Our target is an Impact N-terminal domain-containing protein from Pyramidobacter: MALDRPCRRPAAPAVYSFKEKRSEFIAALFPAAAGDEARATLESVRKEHHGAAHNCPAWRAGYPDVEEFCSDDGEPGGTAGRPILGALQKAGLFNAVLVVTRYFGGVKLGVRGLIDAYGAAAAGVIERAGVETALPFKELELRCGYEHLAALSRAVKSAGVAENRLRTAYGTDITLTLLVAPALEERLRSLLDSYEGRQLLAAPPLWGKSYVLVAENQAGGS

And we began with this 65-residue minibinder: MKELIFEMDFGVKMKLYKEDGKYIFEIKNNTFIFKAEKFEGMDDEEIFLEVLRKSFKVLLRANKQ

Predicted starting complex, target first:
């Protein structure tokens, strides 16, 4: 399943540019966790480069429930967006938005030339950005009385939850917030659904609906 | 293998395809791609409406300063 695979994402934002037949191609690559973030980034790039002939985006965001988008932004159909998206796909790169801005230089490149230029711009910035991996963790909220905190903490740690993935909040009762690695999810569900587990809780466990990506060097073994 | 699901022309042509476990929605020179398992249990009409909703959130601009 895709849920057990690390997410390959940009290690850092990057910019890469070159000229081809007097046109300038400026590729910018940014991390983007979801489509809304990718769209906001695209709008920022378009504002920065409002005088450019084209600002052509592609993104792959929302890992592991990835949604993809690309646009030619006024270039001939299929000549910009698809080559950029193709470069992201070839690299296996997720949670990334890539925008290639073109300033027209007065010499036409033709359809094949555009495909090659947009693809090369995208590939170049991907190489420059570097790749990091992240694991899709789930947030889990547990509630317990003060008398059960020690036992509950021991139980979740014994199941494999690292100390740095558990946060405690003190109020009317205790709220424990856990980041649960994919490999631990089934074990924790079994523990918390058991008779003994339920006796420790003040409310049913609340599992997050989406994933939190945790860099692999921070996931418990860097 | 492509399977055409829906095609409509309201002055702007829209096409929805299913290919290789994905739904591909094309509108003008924009392409949106979704994993097919996100739509399990939906009929073709429900899938199209959900794809349209998601895609237009990206395409619509806020008319703000």
């Amino acid at each position: 399943m895709a849920l057990d695979r690390p997410c390959r994402r940009p290690a850092a934002p990057a910019v890469y540019s070159f000229k081809e037949k007097r046109s300038e191609f400026i590729a910018a690559l940014f991390p983007a966790a979801a489509g809304d973030e990718a769209r906001a980034t695209l709008e920022s790039v378009r504002k920065e480069h409002h005088g450019a002939a084209h600002n052509c985006p592609a993104w792959r965001a929302g890992y592991p429930d990835v949604e993809e988008f690309c646009s030619d932004d006024g270039e001939p159909g299929g000549t910009a967006g698809r080559p950029i998206l193709g470069a992201l796909q070839k690299a296996g790169l997720f949670n990334a938005v890539l925008v290639v801005t073109r300033y027209f230089g007065g010499v036409k490149l033709g359809v094949r030339g555009l495909i090659d230029a947009y693809g090369a711009a995208a590939a170049g910035v991907i190489e420059r950005a570097g790749v990091e991996t992240a694991l899709p963790f789930k947030e889990l909220e547990l509630r317990c009385g003060y008398e059960h905190l020690a036992a509950l903490s021991r139980a979740v740690k014994s199941a494999g939850v690292a100390e740095n993935r558990l946060r405690t909040a003190y109020g009317t009762d205790i709220t424990l917030t856990l980041l649960v690695a994919p490999a631990l999810e089934e074990r924790l569900r079994s523990l918390l659904d058991s008779y003994e587990g339920r006796q420790l809780l003040a409310a049913p466990p609340l599992w997050g609906k989406s994933y939190v990506l945790v860099a692999e060097n921070q996931a418990g073994g860097s | 293998m492509k399977e055409l699901i829906f095609e409509m022309d309201f002055g702007v042509k829209m096409k929805l395809y299913k290919e290789d476990g994905k739904y591909i929605f094309e509108i003008k020179n924009n392409t949106f791609i979704f994993k097919a398992e996100k739509f399990e249990g939906m009929d073709d009409e429900e899938i199209f409406l959900e794809v349209l909703r998601k895609s237009f959130k990206v395409l619509l601009r806020a008319n703000k300063q």

At the site, the binder's fourth strand lay alongside a target strand, with backbone hydrogen bonds to target E68, C70 and, just beyond, D72. The binder's helix rested on target R39, W59 and F69. The structures were computed, not measured, as was every gain, loss or tie in binding. Each design was made from the best one so far, which I'll call the baseline.

The first design changed the binder's N to K at position 30 and F to K at position 34. N30 had touched target F69 and hydrogen-bonded to S71, while F34 had rested on target E67. Put simply, the pair made the binder's predicted grip far weaker. No reliable pose emerged, perhaps because lysines could not reproduce the strand's packing.

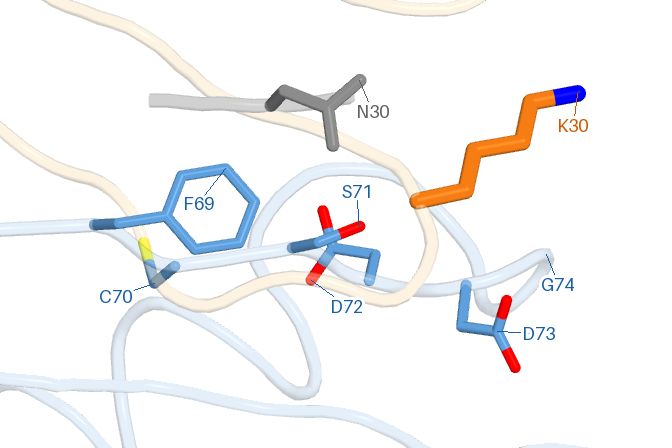
N to K at position 30, overlaid on the earlier pose near target F69 and S71, with the old side chain gray, the new one orange and the target blue. Throughout, dashed lines are the polar contacts of just the one model drawn; a bond that most other predictions lack is treated as absent in the text.

Next came E to K at position 26 and T to E at position 31. E26 had formed a salt bridge with target R82, and T31 had paired with the backbone of target C70. With these mutations, the complex was expected to be much less stable. K26 lost contact, but E31 kept the pairing and bridged to target R82 itself, so the contacts don't readily explain the drop.

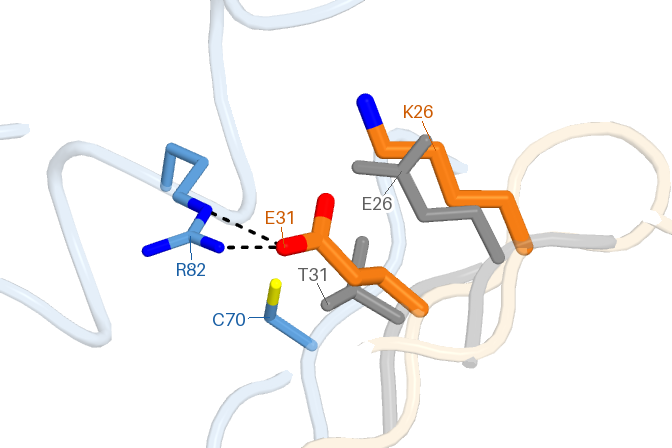
T to E at position 31 and E to K at position 26, with target C70 and R82.

The third design put G for N at position 30, the contact with target F69 and S71, and F for L at position 60, which had no steady partner. Its computed affinity fell far below the baseline's. The binder could not be placed with confidence. Glycine may have loosened the strand, though the phenylalanine could share the blame.

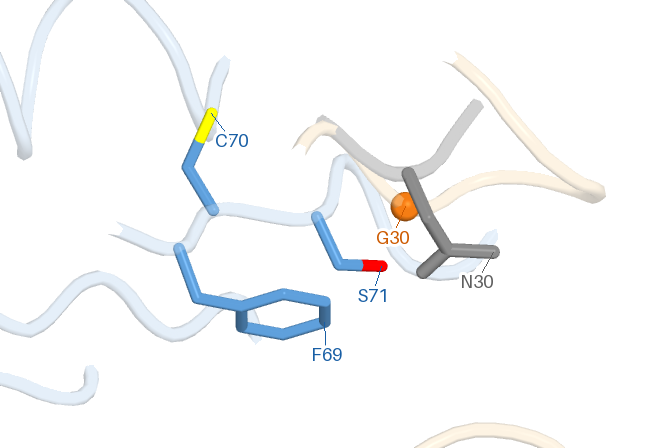
N to G at position 30, with target F69, C70 and S71.

Then we had N to E at position 30 and T to I at position 31, where the old residues had lain along target F69, C70 and S71. In short, the binder was predicted to stick about as before, and the baseline stayed. E30 still touched target F69 and hydrogen-bonded to S71, while I31 kept the backbone pairing and packed against target C70 and R82. Preserving the original interactions was probably what mattered.

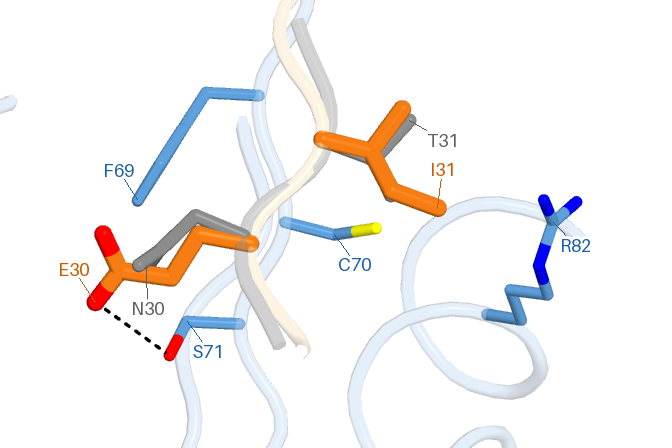
T to I at position 31 and N to E at position 30, with target F69, C70, S71 and R82.

On the helix, a design changed K to I at position 54 and V to S at position 58. K54 had formed a salt bridge with target E67, and V58 had nestled against target R39, W59 and F69. Once the binder acquired both, the modelled complex was far less stable. I54 made no lasting contact, S58 only hydrogen-bonded to target R39, and other contacts with target E67 and E68 fell away. Serine was plausibly too small and polar to cover the aromatic rings.

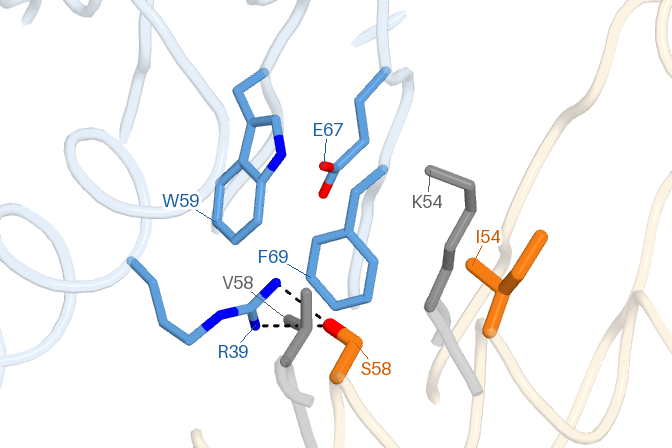
V to S at position 58 and K to I at position 54, with target R39, W59, E67 and F69.

Back on the strand came F to A at position 32 and F to I at position 34, whose rings had lain on target F69 and E67, respectively. Seemingly, this variant's affinity was much lower than the baseline's, going by the prediction. It found no convincing pose, which suggested that at least one ring supported the interface or the binder's fold.

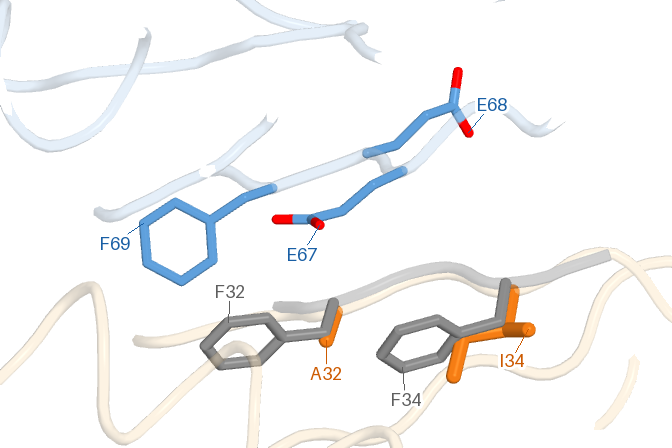
F to A at position 32 and F to I at position 34, with target E67, E68 and F69.

Now consider K to P at position 57 and R to L at position 61. K57 had made a backbone hydrogen bond to target R39, and R61 had lacked a steady partner. Simply put, these mutations made the binder stick more tightly in the model, and this became the baseline. Binder P57 leaned on target R39, while L61 packed against target L42 and E43 and made a backbone hydrogen bond to R46. Shedding positive charge near the target's arginines and adding nonpolar packing may both have helped.

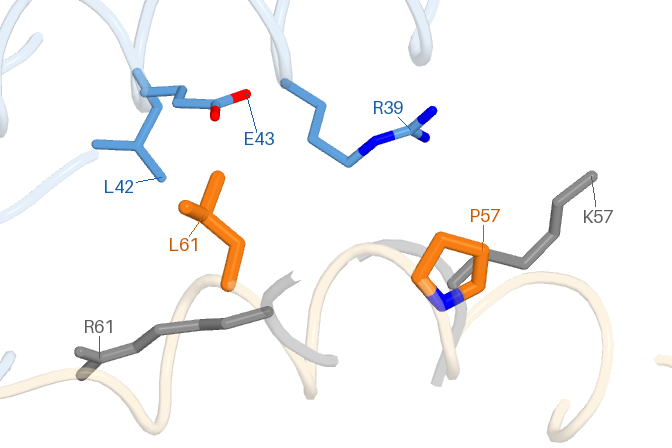
R to L at position 61 and K to P at position 57, with the old binder overlaid on the new pose by target R39, L42 and E43.

From there, a design changed T to F at position 31, the backbone partner of target C70, and K to A at position 38, which had bridged to target E67. Given these mutations, the complex was predicted to be far less stable. There was no trustworthy pose to inspect. A bulky ring may have crowded the paired strands, or the missing charge may have mattered.

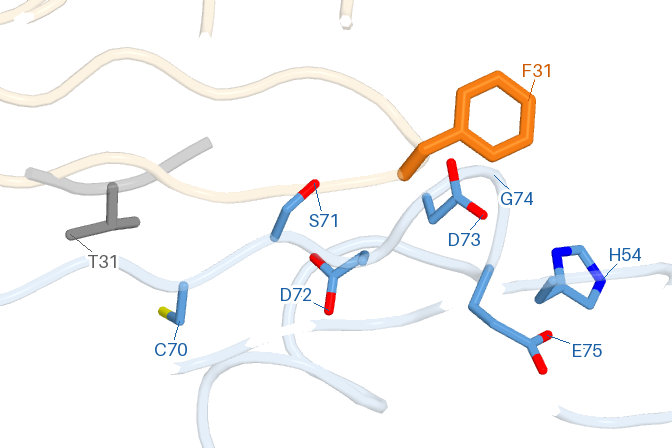
T to F at position 31, overlaid on the earlier pose near target H54, C70 and D72.

Another design changed F to I at position 32 and L to F at position 61. F32 had touched target F69, and L61 target L42, E43 and R46. Against the baseline, its modelled affinity was much lower. Both new residues still packed, but F61 lost the hydrogen bond to target R46, and binder F34, K38 and K54 all let go of target E67. Perhaps the new shapes seated the binder less well.

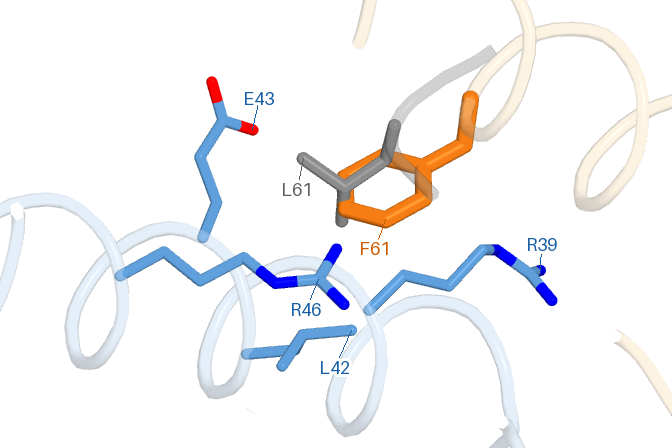
L to F at position 61, with target R39, L42, E43 and R46.

Near the binder's C-terminus came A to M at position 62 and Q to F at position 65. A62 had only grazed target R46, and Q65 had hydrogen-bonded to target D73. In plain terms, the pair tightened predicted binding, and both were carried forward. M62 reached target R46, P57, F69 and D73, whereas F65 found no steady partner. The long, flexible methionine probably filled space that alanine had left, though it wasn't tested alone.

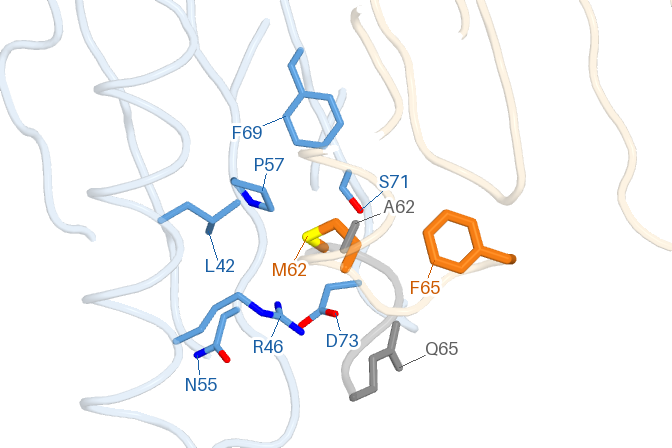
A to M at position 62 and Q to F at position 65, with target R46, P57, F69 and D73.

The following design changed I to L at position 33 and K to R at position 38. I33 had packed and backbone-paired with target E68, while K38 by now only brushed target D65 and E67. With the pair in place, the computed complex was much less stable. The strand slipped along the target, so that binder residues 31, 33 and 35 paired with target D72, C70 and E68, respectively. Isoleucine, whose branching suits strands, may have helped hold the original register.

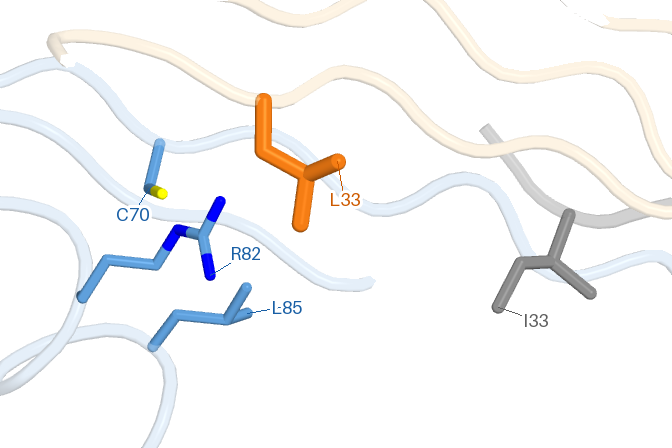
I to L at position 33, with the old binder overlaid on the new pose by target C70, R82 and L85.

Then came Y to S at position 17, which had skimmed target R82, and K to A at position 54, the salt-bridge partner of target E67. This variant's predicted affinity seemed about the same, so the baseline was kept. Neither new residue held a target contact. That salt bridge was apparently dispensable, which pointed to serine 58 as the likelier problem in the earlier helix design.

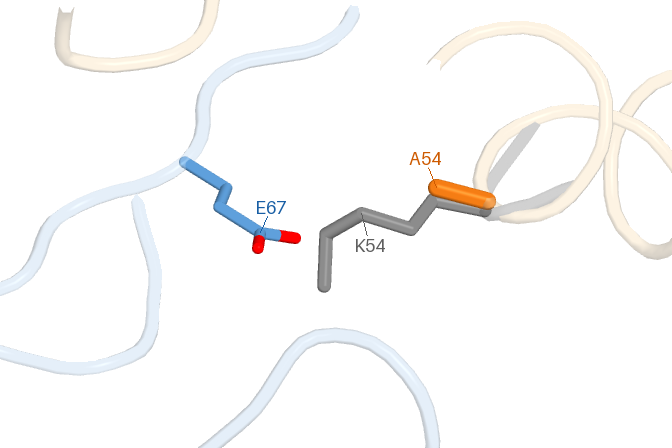
K to A at position 54, with target E67.

Now take V to I at position 58 and M to K at position 62. V58 had covered target R39, W59 and F69, and M62 target R46, P57, F69 and D73. Put simply, this binder was expected to stick far less tightly. I58 kept valine's partners, but K62 managed only a glancing touch on target R46. I would suspect the lysine, which gave up packing and brought positive charge near an arginine.

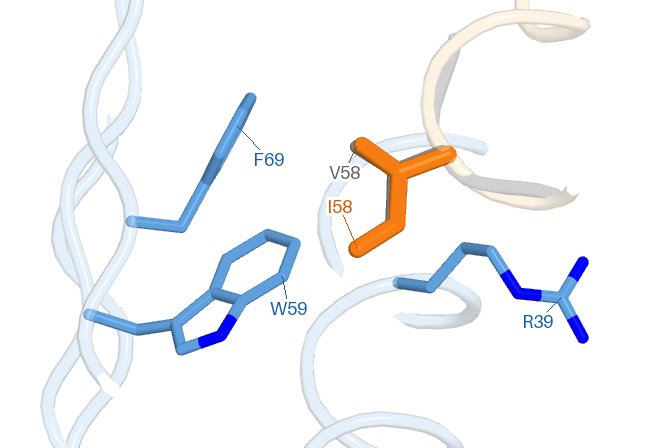
V to I at position 58, with target R39, W59 and F69.

The next design changed N to D at position 29 and K to Q at position 35. N29 had packed and backbone-paired with target D72, and K35 had touched target D65 and hydrogen-bonded to the backbone of P64. With these mutations, the complex was predicted to be more stable, and it became the baseline. D29 added a hydrogen bond to the backbone of target G74, Q35 merely grazed target V66, and binder K38 gained a salt bridge with target D65. Either new interaction could have contributed.

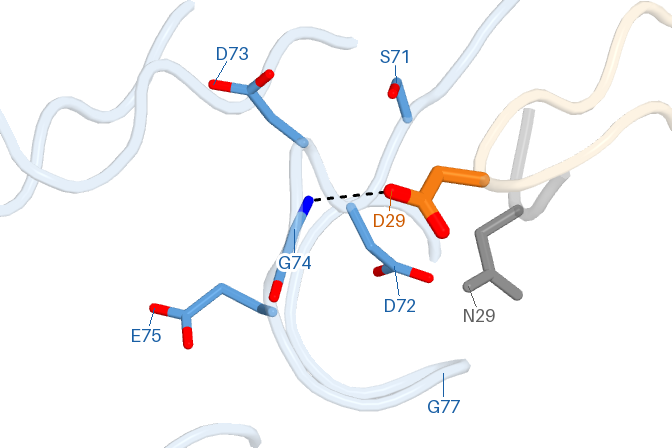
N to D at position 29, with target D72, D73 and G74.

After that came Q to M at position 35, lightly touching target V66, and L to E at position 61, then lying against target R39, L42, E43 and R46. Computed affinity appeared lower than the baseline's. M35 packed against target D65 and V66. E61 formed a salt bridge with target R46, but left R39 and sat close to the negative E43. Repulsion and the cost of burying a charge may have outweighed the bridge.

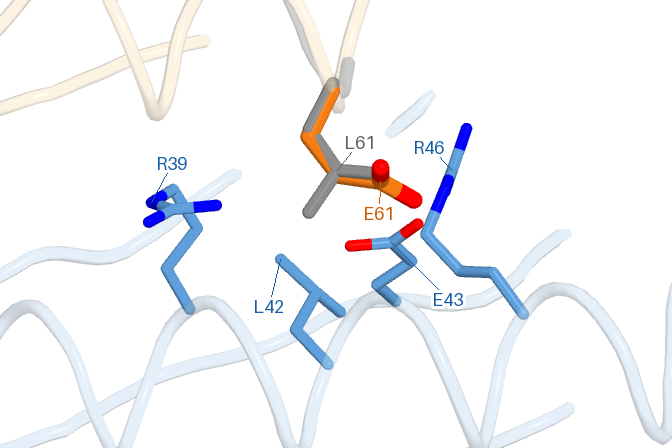
L to E at position 61, with target R39, L42, E43 and R46.

Another design changed D to S at position 29, which had held target D72 and G74, and T to N at position 31, opposite target C70. In short, the modelled binder held on far less tightly. No dependable pose was found. Asparagine favors strands less than threonine does, and serine may have been too short to reach target G74.

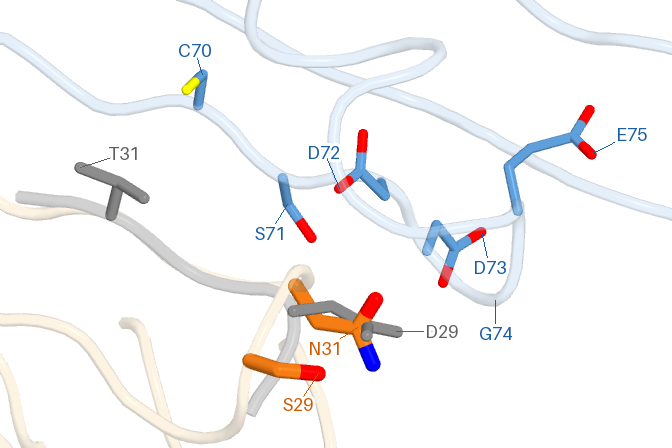
D to S at position 29 and T to N at position 31, overlaid on the earlier pose near target C70, D72 and G74.

Then we had D to E at position 29, again facing target D72 and G74, and V to T at position 58, over target R39, W59 and F69. With both, the complex was expected to be about as stable as before, and the baseline stood. E29 kept aspartate's bonds and added packing on target D73, perhaps offset by their like charges. T58 lost target R39 but still covered W59 and F69, probably because threonine shares valine's branched shape.

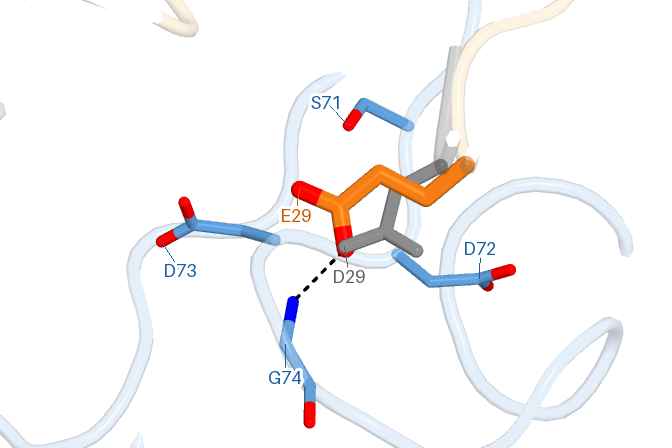
D to E at position 29, with target D72, D73 and G74.

The best design overall therefore carried N to D at position 29, K to Q at 35, K to P at 57, R to L at 61, A to M at 62 and Q to F at 65. It was predicted to bind far better than the start, with a confidently modelled interface.

Here is its sequence: MKELIFEMDFGVKMKLYKEDGKYIFEIKDNTFIFQAEKFEGMDDEEIFLEVLRKSFPVLLLMNKF

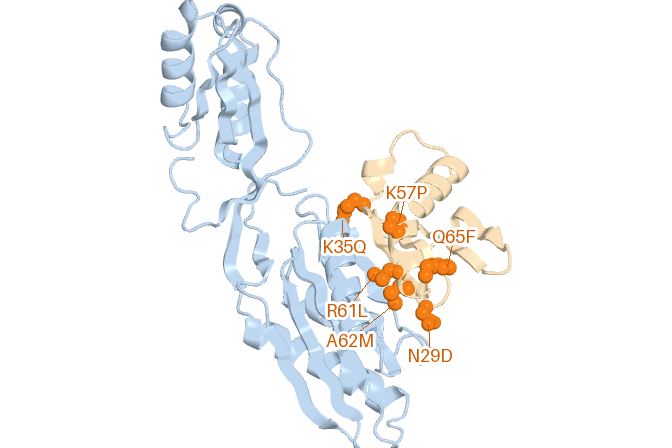
The whole final complex, with the target pale blue, the binder pale orange and side chains that differ from the start as orange spheres.

So what did this target want from a binder? Mutations came in pairs, so any single position's role is an inference. The predictions favored, first, a binder held in register, with positions 29, 31 and 33 paired to the backbone of target D72, C70 and E68. That went with an acidic residue at 29 reaching target G74, N or E at 30 bonding to target S71, T or I at 31, I at 33, and phenylalanines at 32 and 34. Binder K38 added a salt bridge to target D65, while the one from binder K54 seemed optional.

They favored, second, a closely packed helix: proline at 57 against target R39, a compact branched residue at 58 over target W59 and F69, leucine at 61 against target L42, and methionine at 62 between target R46 and F69. They argued against charge at 61 or 62, serine at 58, glycine or lysine at 30, E, F or N at 31, and removing the strand's aromatic rings.